# Side-chain replacements in a minibinder for a LuxR family regulator

The target is a LuxR family transcriptional regulator from Actinomycetes.

Target sequence: MSTQDASSPRTTRIIIVDDDPIVREVLTTALGSETDIEVIATAANGAEAVDVVHARTVDVVLMDVQMPVLDGVAATSRILALGGGTRVLLLTTFDDDSFLDGGLAAGASGFLLKTTPPERIAEAIRTVRAGGKVLSPGPTSRVLDRYVRGQSPRVASTEDLDLSEREQEVLRLLCQARTNHQIARRMNIADTTVKTHVSSIMRKMGVGNRLEIVVEAHRRGLGG

Starting binder: PSLSSVMDKIVEAESVEELRGLREEFYRLRAAITSEEFDDLVREMKAKYGNRFLEKIMKFPELQ

This is the structural model for those sequences.
Amino acid sequence: MSTQDASSPRTTRIIIVDDDPIVREVLTTALGSETDIEVIATAANGAEAVDVVHARTVDVVLMDVQMPVLDGVAATSRILALGGGTRVLLLTTFDDDSFLDGGLAAGASGFLLKTTPPERIAEAIRTVRAGGKVLSPGPTSRVLDRYVRGQSPRVASTEDLDLSEREQEVLRLLCQARTNHQIARRMNIADTTVKTHVSSIMRKMGVGNRLEIVVEAHRRGLGG
Amino acid sequence: PSLSSVMDKIVEAESVEELRGLREEFYRLRAAITSEEFDDLVREMKAKYGNRFLEKIMKFPELQ
Repeated sequence: MSTQDASSPRTTRIIIVDDDPIVREVLTTALGSETDIEVIATAANGAEAVDVVHARTVDVVLMDVQMPVLDGVAATSRILALGGGTRVLLLTTFDDDSFLDGGLAAGASGFLLKTTPPERIAEAIRTVRAGGKVLSPGPTSRVLDRYVRGQSPRVASTEDLDLSEREQEVLRLLCQARTNHQIARRMNIADTTVKTHVSSIMRKMGVGNRLEIVVEAHRRGLGG
Repeated sequence: PSLSSVMDKIVEAESVEELRGLREEFYRLRAAITSEEFDDLVREMKAKYGNRFLEKIMKFPELQ
């Protein structure tokens, strides 16, 4: 039995962001058939999306990457900077990795192709609301491959970062795509301790999220 | 031509050029009906073609 009273989880409140009004309409209709998802607003660009998230409680933003005025990558950064717990799920019509790299670095919770069936979009929304990440089968591999291939011959150095021995080990495991829990188990430390190390690494590297750590590490030749 | 018939043609279109022409007509015809009527048509297209109509619509921004 689903519990829908004040003591149960609420429906997931989303907005749909796309510069084409028909896309916004058709997606609203397609997702509106899901009883646990409510489209509370739509926006025509990233700046409008930021305004809506600032003014209202939004759980997940479903956002097109390529838009005029403020693109989805820039909008993701601004939404997350608001600090309200809103998650961003990006949609793209391209196999082009350029927006994928930026969106993940900005902290998006996932990427889907715009051709993704609405039933799968709804599943992704539920996963992201629960704290998970969602990537279409190709994007994760392409992001990692691209950053690895974009490196000159590896010259590993952490000297200018002032990372502790524990932080260096955490960084190594992050570059192997380990979750905080997996890192904690490998290092035999608490999950909260890993989170503290990740925060310290972010500060020392001058980056704002976990994926940016990995991107910056590979750029420096530290991914291994 | 009715919006419903244009929507059928959109699903069946095989070329970018054909879709461009249909997109323009679709937008014009959309303006002539209510959102409730349009929602009903979108649901009918889902019943008839599964997700194929949505897949074509999601490509519309690229056709400009």

All structures and binding outcomes here come from predictions of the interface, with no experiment behind them.

## 1. E62→V

What happens when a small hydrophobic valine replaces this glutamate in the binder's fourth helix?

Prediction: The variant ranks about level with the starting design, which remains the baseline. E62 packs against target T93 and hydrogen-bonds to it, whereas valine rests against target D20. Binder K59 picks up target T115, while binder P61 loses target D20 and V23. These gains and losses may roughly cancel.

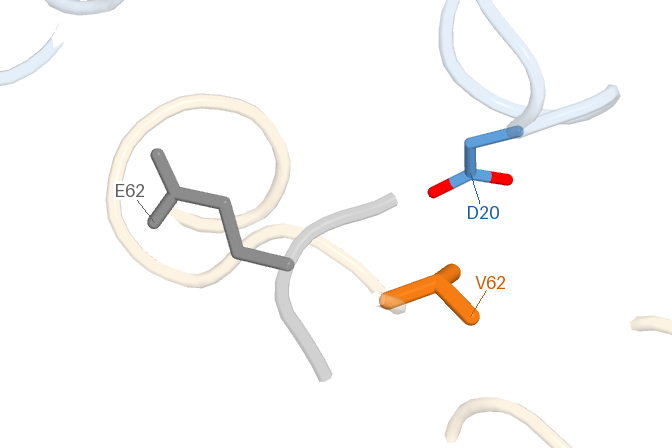
E62→V near target D20, with the old binder laid onto the new pose, the old side chain gray, the new one orange and the target residue blue. Here and below, any dashes link polar atoms that lie close in one sampled model; some don't hold up in repeat predictions, and the text doesn't count them.

## 2. R43→N

Does it matter if a long, positive arginine in the binder's third helix becomes a short, neutral asparagine?

Prediction: Computed binding is essentially unchanged, and the baseline keeps R43. Both side chains only graze target T29, so there is probably little to lose here.

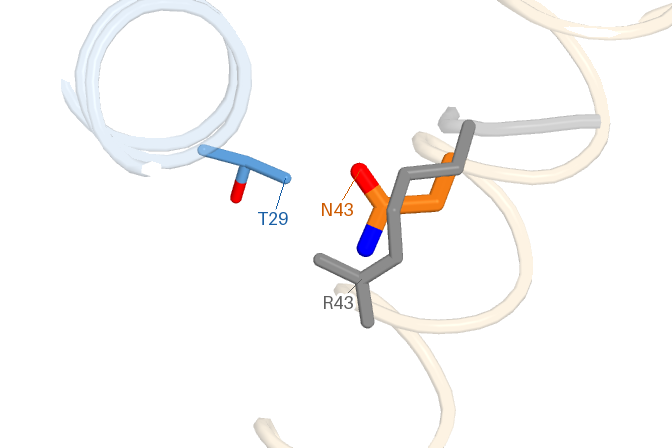
R43→N beside target T29.

## 3. N51→E

How does the binder's fourth helix take a negative charge in place of a neutral amide?

Prediction: The replacement is computed to be unfavorable, so N51 stays. The asparagine lies against target P118 and hydrogen-bonds to target E119. Glutamate cannot normally donate such a bond and might repel E119, although the variant yields no reliable pose in which to check this.

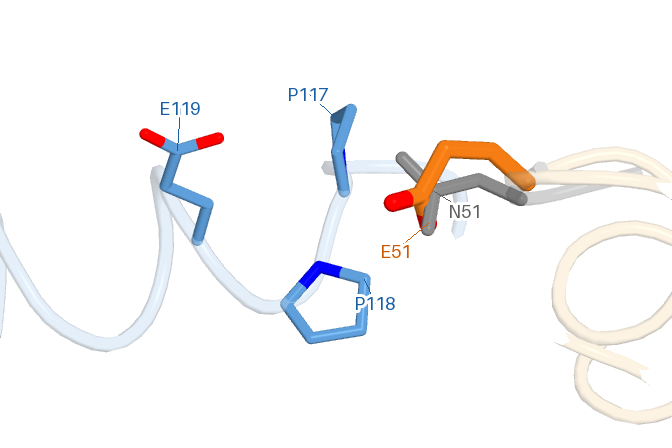
N51→E with target P117, P118 and E119.

## 4. I57→S

What follows when serine takes the place of an isoleucine in the same helix?

Prediction: Modelled binding is far weaker, and I57 is retained. Isoleucine nestles against target I22, V23 and V26, a hydrophobic patch on a helix. The variant cannot be placed with confidence, but a small, polar serine would plausibly leave this patch poorly covered.

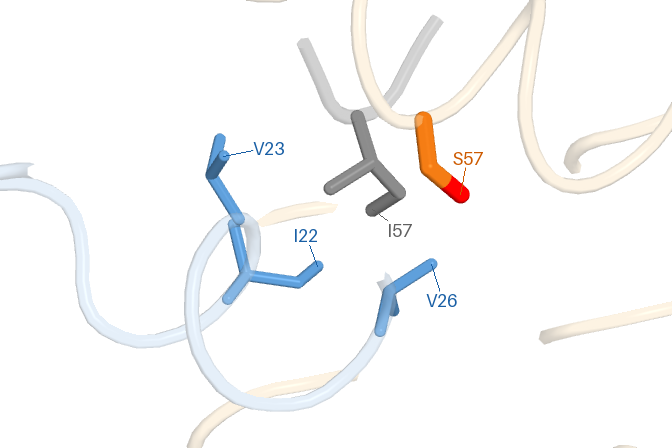
I57→S with target I22, V23 and V26.

## 5. M58→A

One binder position along, what is the effect of trimming methionine to alanine?

Prediction: The variant ranks lower and is set aside. The long, flexible M58 reaches target V23, L27 and K114. Alanine's single methyl group is unlikely to span that surface, though the new pose is too uncertain to show which contacts survive.

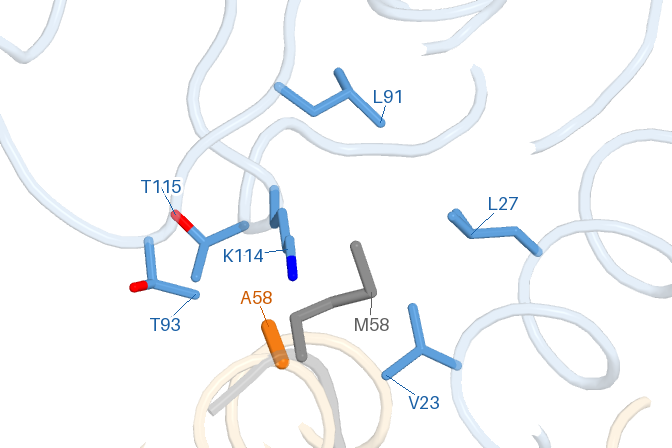
M58→A amid target residues including V23, L27 and K114.

## 6. E62→Y

Back at binder position 62, how does a large aromatic side chain with a hydroxyl group fare?

Prediction: Expected affinity holds about steady, and the baseline keeps E62. Tyrosine gives up the hydrogen bond to target T93, forms others with target D64 and K114, and leans on T93 and K114. Meanwhile, binder R23 loses its salt bridge to target D20. With glutamate, valine and tyrosine ranking alike, this position appears permissive.

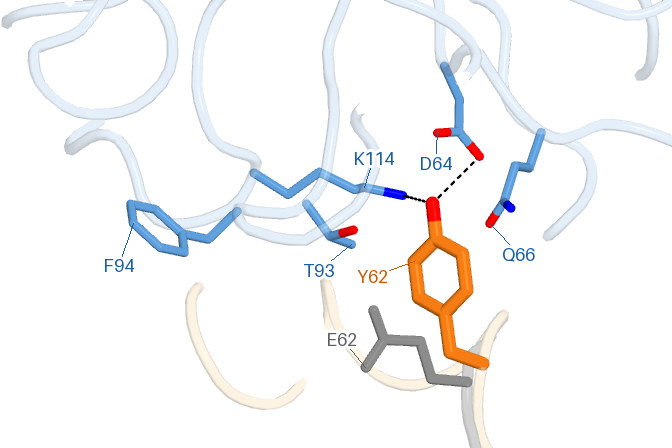
E62→Y among target D64, Q66, T93, F94 and K114.

## 7. S35→F

Suppose a small serine in the binder's third helix becomes phenylalanine: what changes?

Prediction: This replacement is predicted to impair binding and is dropped. S35 makes only glancing contact with target E25, and no dependable pose emerges for the variant. A bulky nonpolar ring may be hard to accommodate beside that charged residue, but the contacts do not establish the cause.

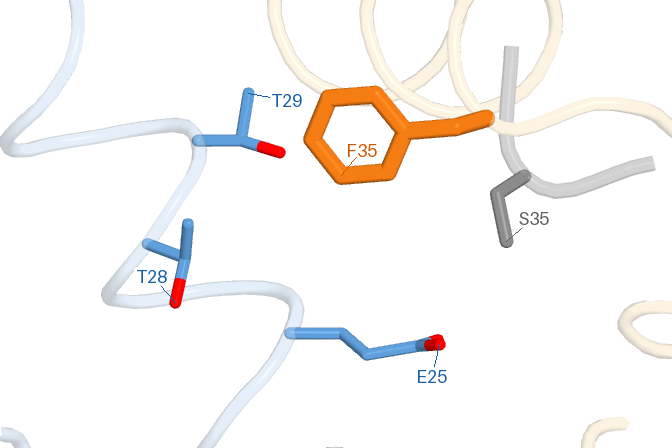
S35→F near target E25, T28 and T29.

## 8. P61→L

What comes of exchanging proline for leucine toward the end of the binder's fourth helix?

Prediction: The variant ranks higher and becomes the baseline. Proline sits against target D20 and V23, while leucine meets I22 and V23, trading a charged neighbor for a hydrophobic one. Leucine also has the backbone NH that proline lacks, which may help the helix.

Other contacts shift too. Binder F38 gains target I22, and binder M58 gains target V26. Binder K46 exchanges its salt bridge with target E119 for a hydrogen bond to the backbone of target A30. Binder R23 loses its salt bridge with target D20, and binder N51 leaves target P118. Better hydrophobic packing plausibly outweighs these losses.

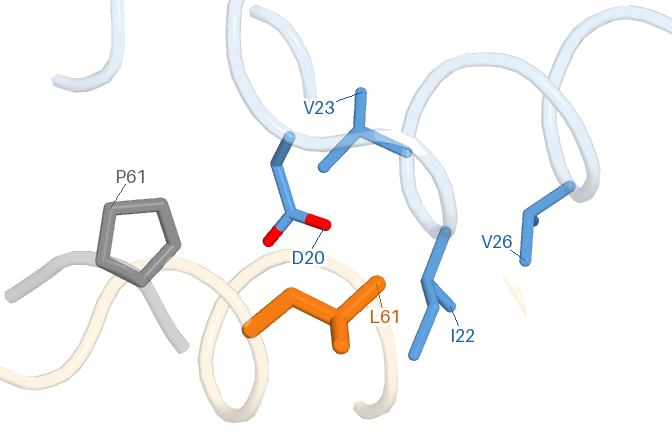
P61→L with target D20, I22, V23 and V26, the old binder superimposed on the new pose.

## 9. L54→F

With L61 in place, how does the binder's fourth helix respond when another leucine becomes phenylalanine?

Prediction: Computed affinity rises, and F54 joins the baseline. Leucine contacts target P117 and P118 in a loop. Phenylalanine keeps P118 and reaches target V26, L27, A30, T116 and I121. Its broad ring seems to fill the largely nonpolar space between two target helices, bridging surfaces that leucine does not reach in this setting.

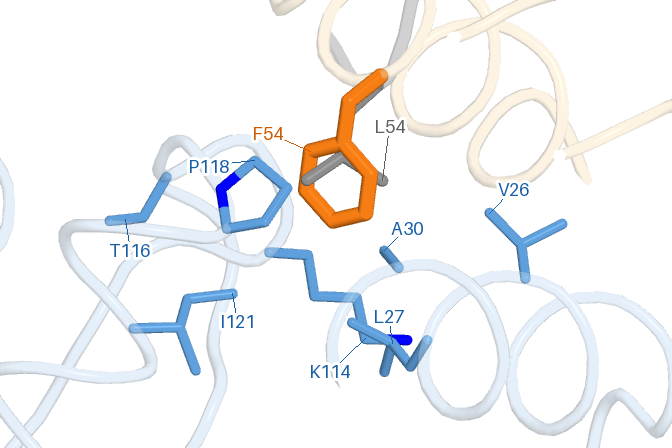
L54→F among target residues including V26, L27, A30, P118 and I121.

## 10. K46→L

What if a charged lysine in the binder's third helix gives way to leucine?

Prediction: The replacement is computed to be favorable and is carried forward with L61 and F54. In the baseline, lysine only skims target A30 and S33, whereas leucine settles against A30, whose methyl group is a natural partner for a nonpolar side chain. Binder F54 and E55 also gain target T115, while binder M58 loses target V23 and V26. The benefit may reflect both the local fit and this wider adjustment.

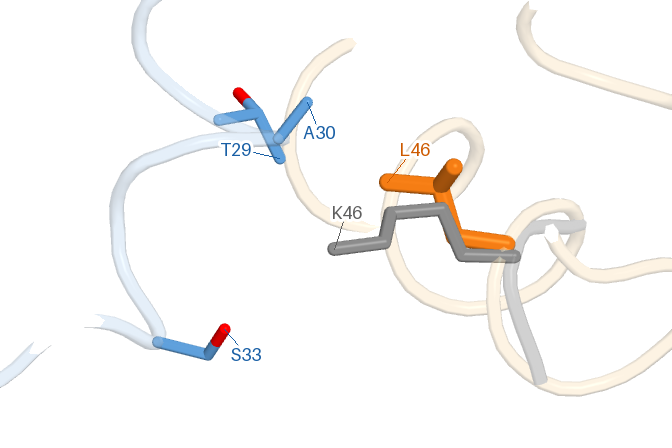
K46→L beside target T29, A30 and S33.

## 11. V42→F

One turn earlier in that binder helix, what does enlarging valine to phenylalanine do?

Prediction: Modelled affinity falls, so V42 stays. Both residues contact target V26 and T29, and the ring finds no additional partner. Binder S35 gains a hydrogen bond to target E25, but binder F54 loses target T115. The added bulk may nudge the helices out of a fit that valine already serves well.

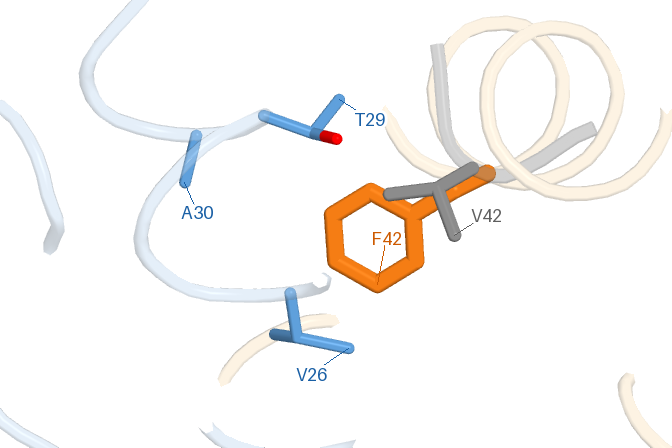
V42→F with target V26, T29 and A30.

## 12. R30→Y

How does tyrosine compare with arginine in the binder's second helix?

Prediction: The two rank about equally, and R30 remains in the baseline. Arginine lies along target I22 and forms a salt bridge with target E25. Tyrosine touches both and hydrogen-bonds to E25. Its ring and hydroxyl appear to stand in for arginine's nonpolar stem and charged tip.

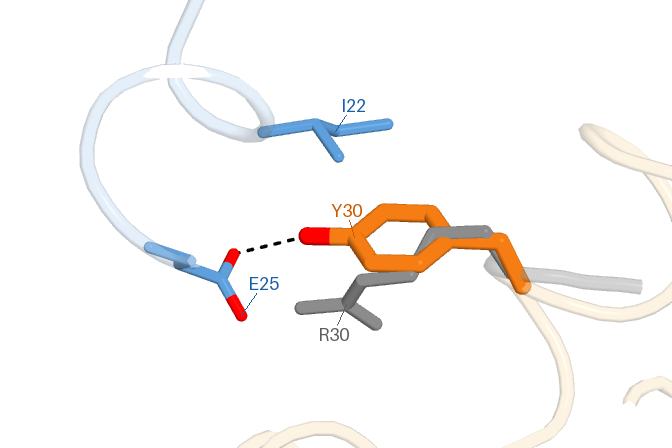
R30→Y beside target I22 and E25.

## 13. E55→L

Does swapping glutamate for leucine in the middle of the binder's fourth helix make a difference?

Prediction: Expected binding is much the same, so the baseline keeps E55. Either side chain rests on target T115, suggesting that this contact does not depend on charge. Binder N51 loses target P117 and binder M58 loses target T115, with no evident net cost.

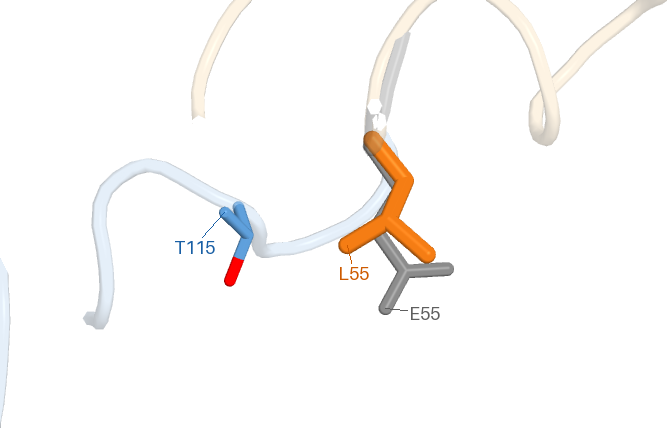
E55→L next to target T115.

## 14. F54→L

Now that the binder carries L46, what happens if position 54 returns to leucine?

Prediction: The variant ranks lower, and F54 is kept. Leucine retreats to target P117 and P118, giving up target V26, L27, A30, T115, T116 and I121. Binder M58 regains target V23 and V26, apparently without making up the difference. The comparison favors the ring in both directions, with either lysine or leucine at binder position 46.

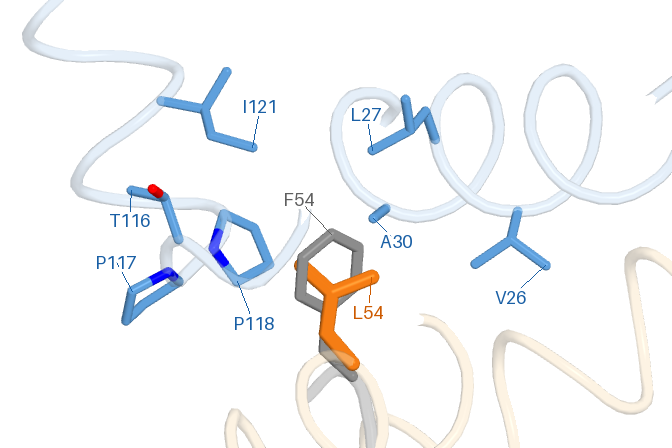
F54→L among target residues including V26, L27, A30, P117 and P118.

## 15. R30→M

What results when methionine, also long and flexible but uncharged, replaces this arginine in the binder's second helix?

Prediction: Computed binding is weaker, and the baseline is unchanged. Methionine preserves the packing against target I22 but loses the link to target E25. Taken with the tyrosine variant, this suggests that a polar interaction with E25 matters, and that either a salt bridge or a hydrogen bond can supply it.

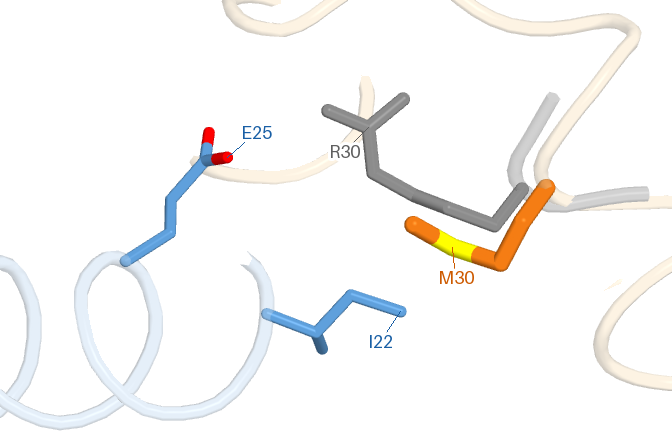
R30→M beside target I22 and E25.

## 16. L46→H

How does histidine's polar ring fare in place of leucine in the binder's third helix?

Prediction: The replacement is predicted to impair binding, so L46 stays. Histidine loses the packing against target A30 and merely brushes target P118. Binder S35 gains a hydrogen bond to target E25, and binder M58 recovers target V23 and V26, but these seem not to compensate. With both lysine and histidine ranking below leucine, a nonpolar contact with A30 looks preferable.

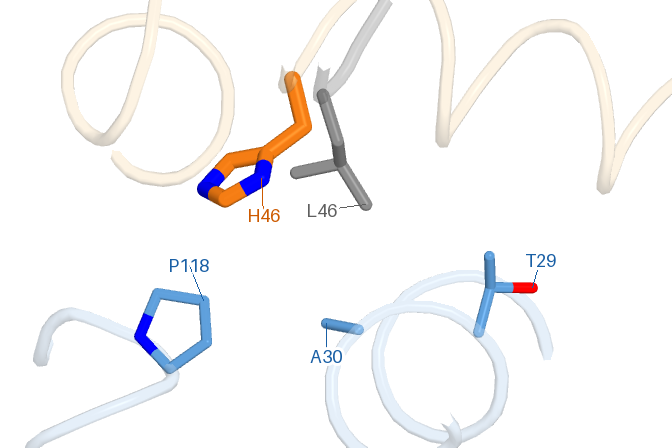
L46→H with target T29, A30 and P118.

## What does this target want from a binder?

The best design overall carries P61→L, L54→F and K46→L. It ranks far higher than the start, and its interface is predicted with confidence.

Final binder: PSLSSVMDKIVEAESVEELRGLREEFYRLRAAITSEEFDDLVREMLAKYGNRFFEKIMKFLELQ

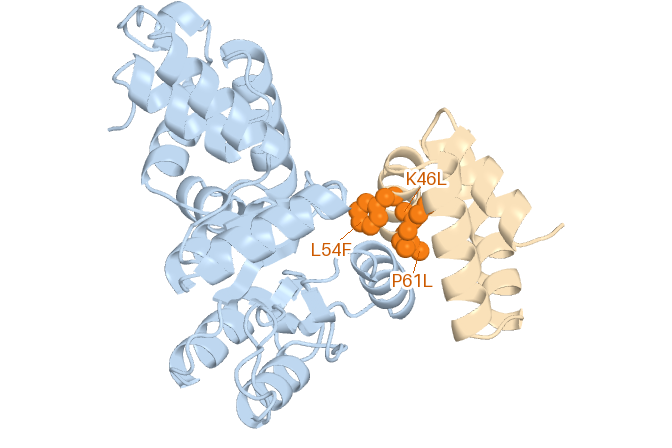
The whole final complex, with the target pale blue, the binder pale orange and the side chains that differ from the start as orange spheres.

The predictions favor hydrophobic coverage of the target helix bearing I22, V23, V26, L27 and A30. On the binder, that means leucine at 61 against target I22 and V23, leucine at 46 against target A30, and phenylalanine at 54 reaching across to target P118 and I121. Binder F26, Y27 and F38 add packing around target I22, though no variant tests them.

They also favor a compact valine at binder position 42 and sizable nonpolar residues at 57 and 58. Binder I57 matters greatly in the starting design but is not among the final contacts, so its role there is less certain.

Among polar contacts, the models prefer a side chain at binder position 30 that both covers target I22 and bonds to target E25, and asparagine over glutamate at binder position 51, beside target E119. Binder positions 43, 55 and 62 tolerate the replacements tried.

The predictions argue against shrinking binder residues 54, 57 or 58, placing phenylalanine at 35 or 42, putting lysine or histidine at 46, or removing the polar tip at 30. Added hydrophobic bulk appears to pay where it reaches more of the target's nonpolar surface.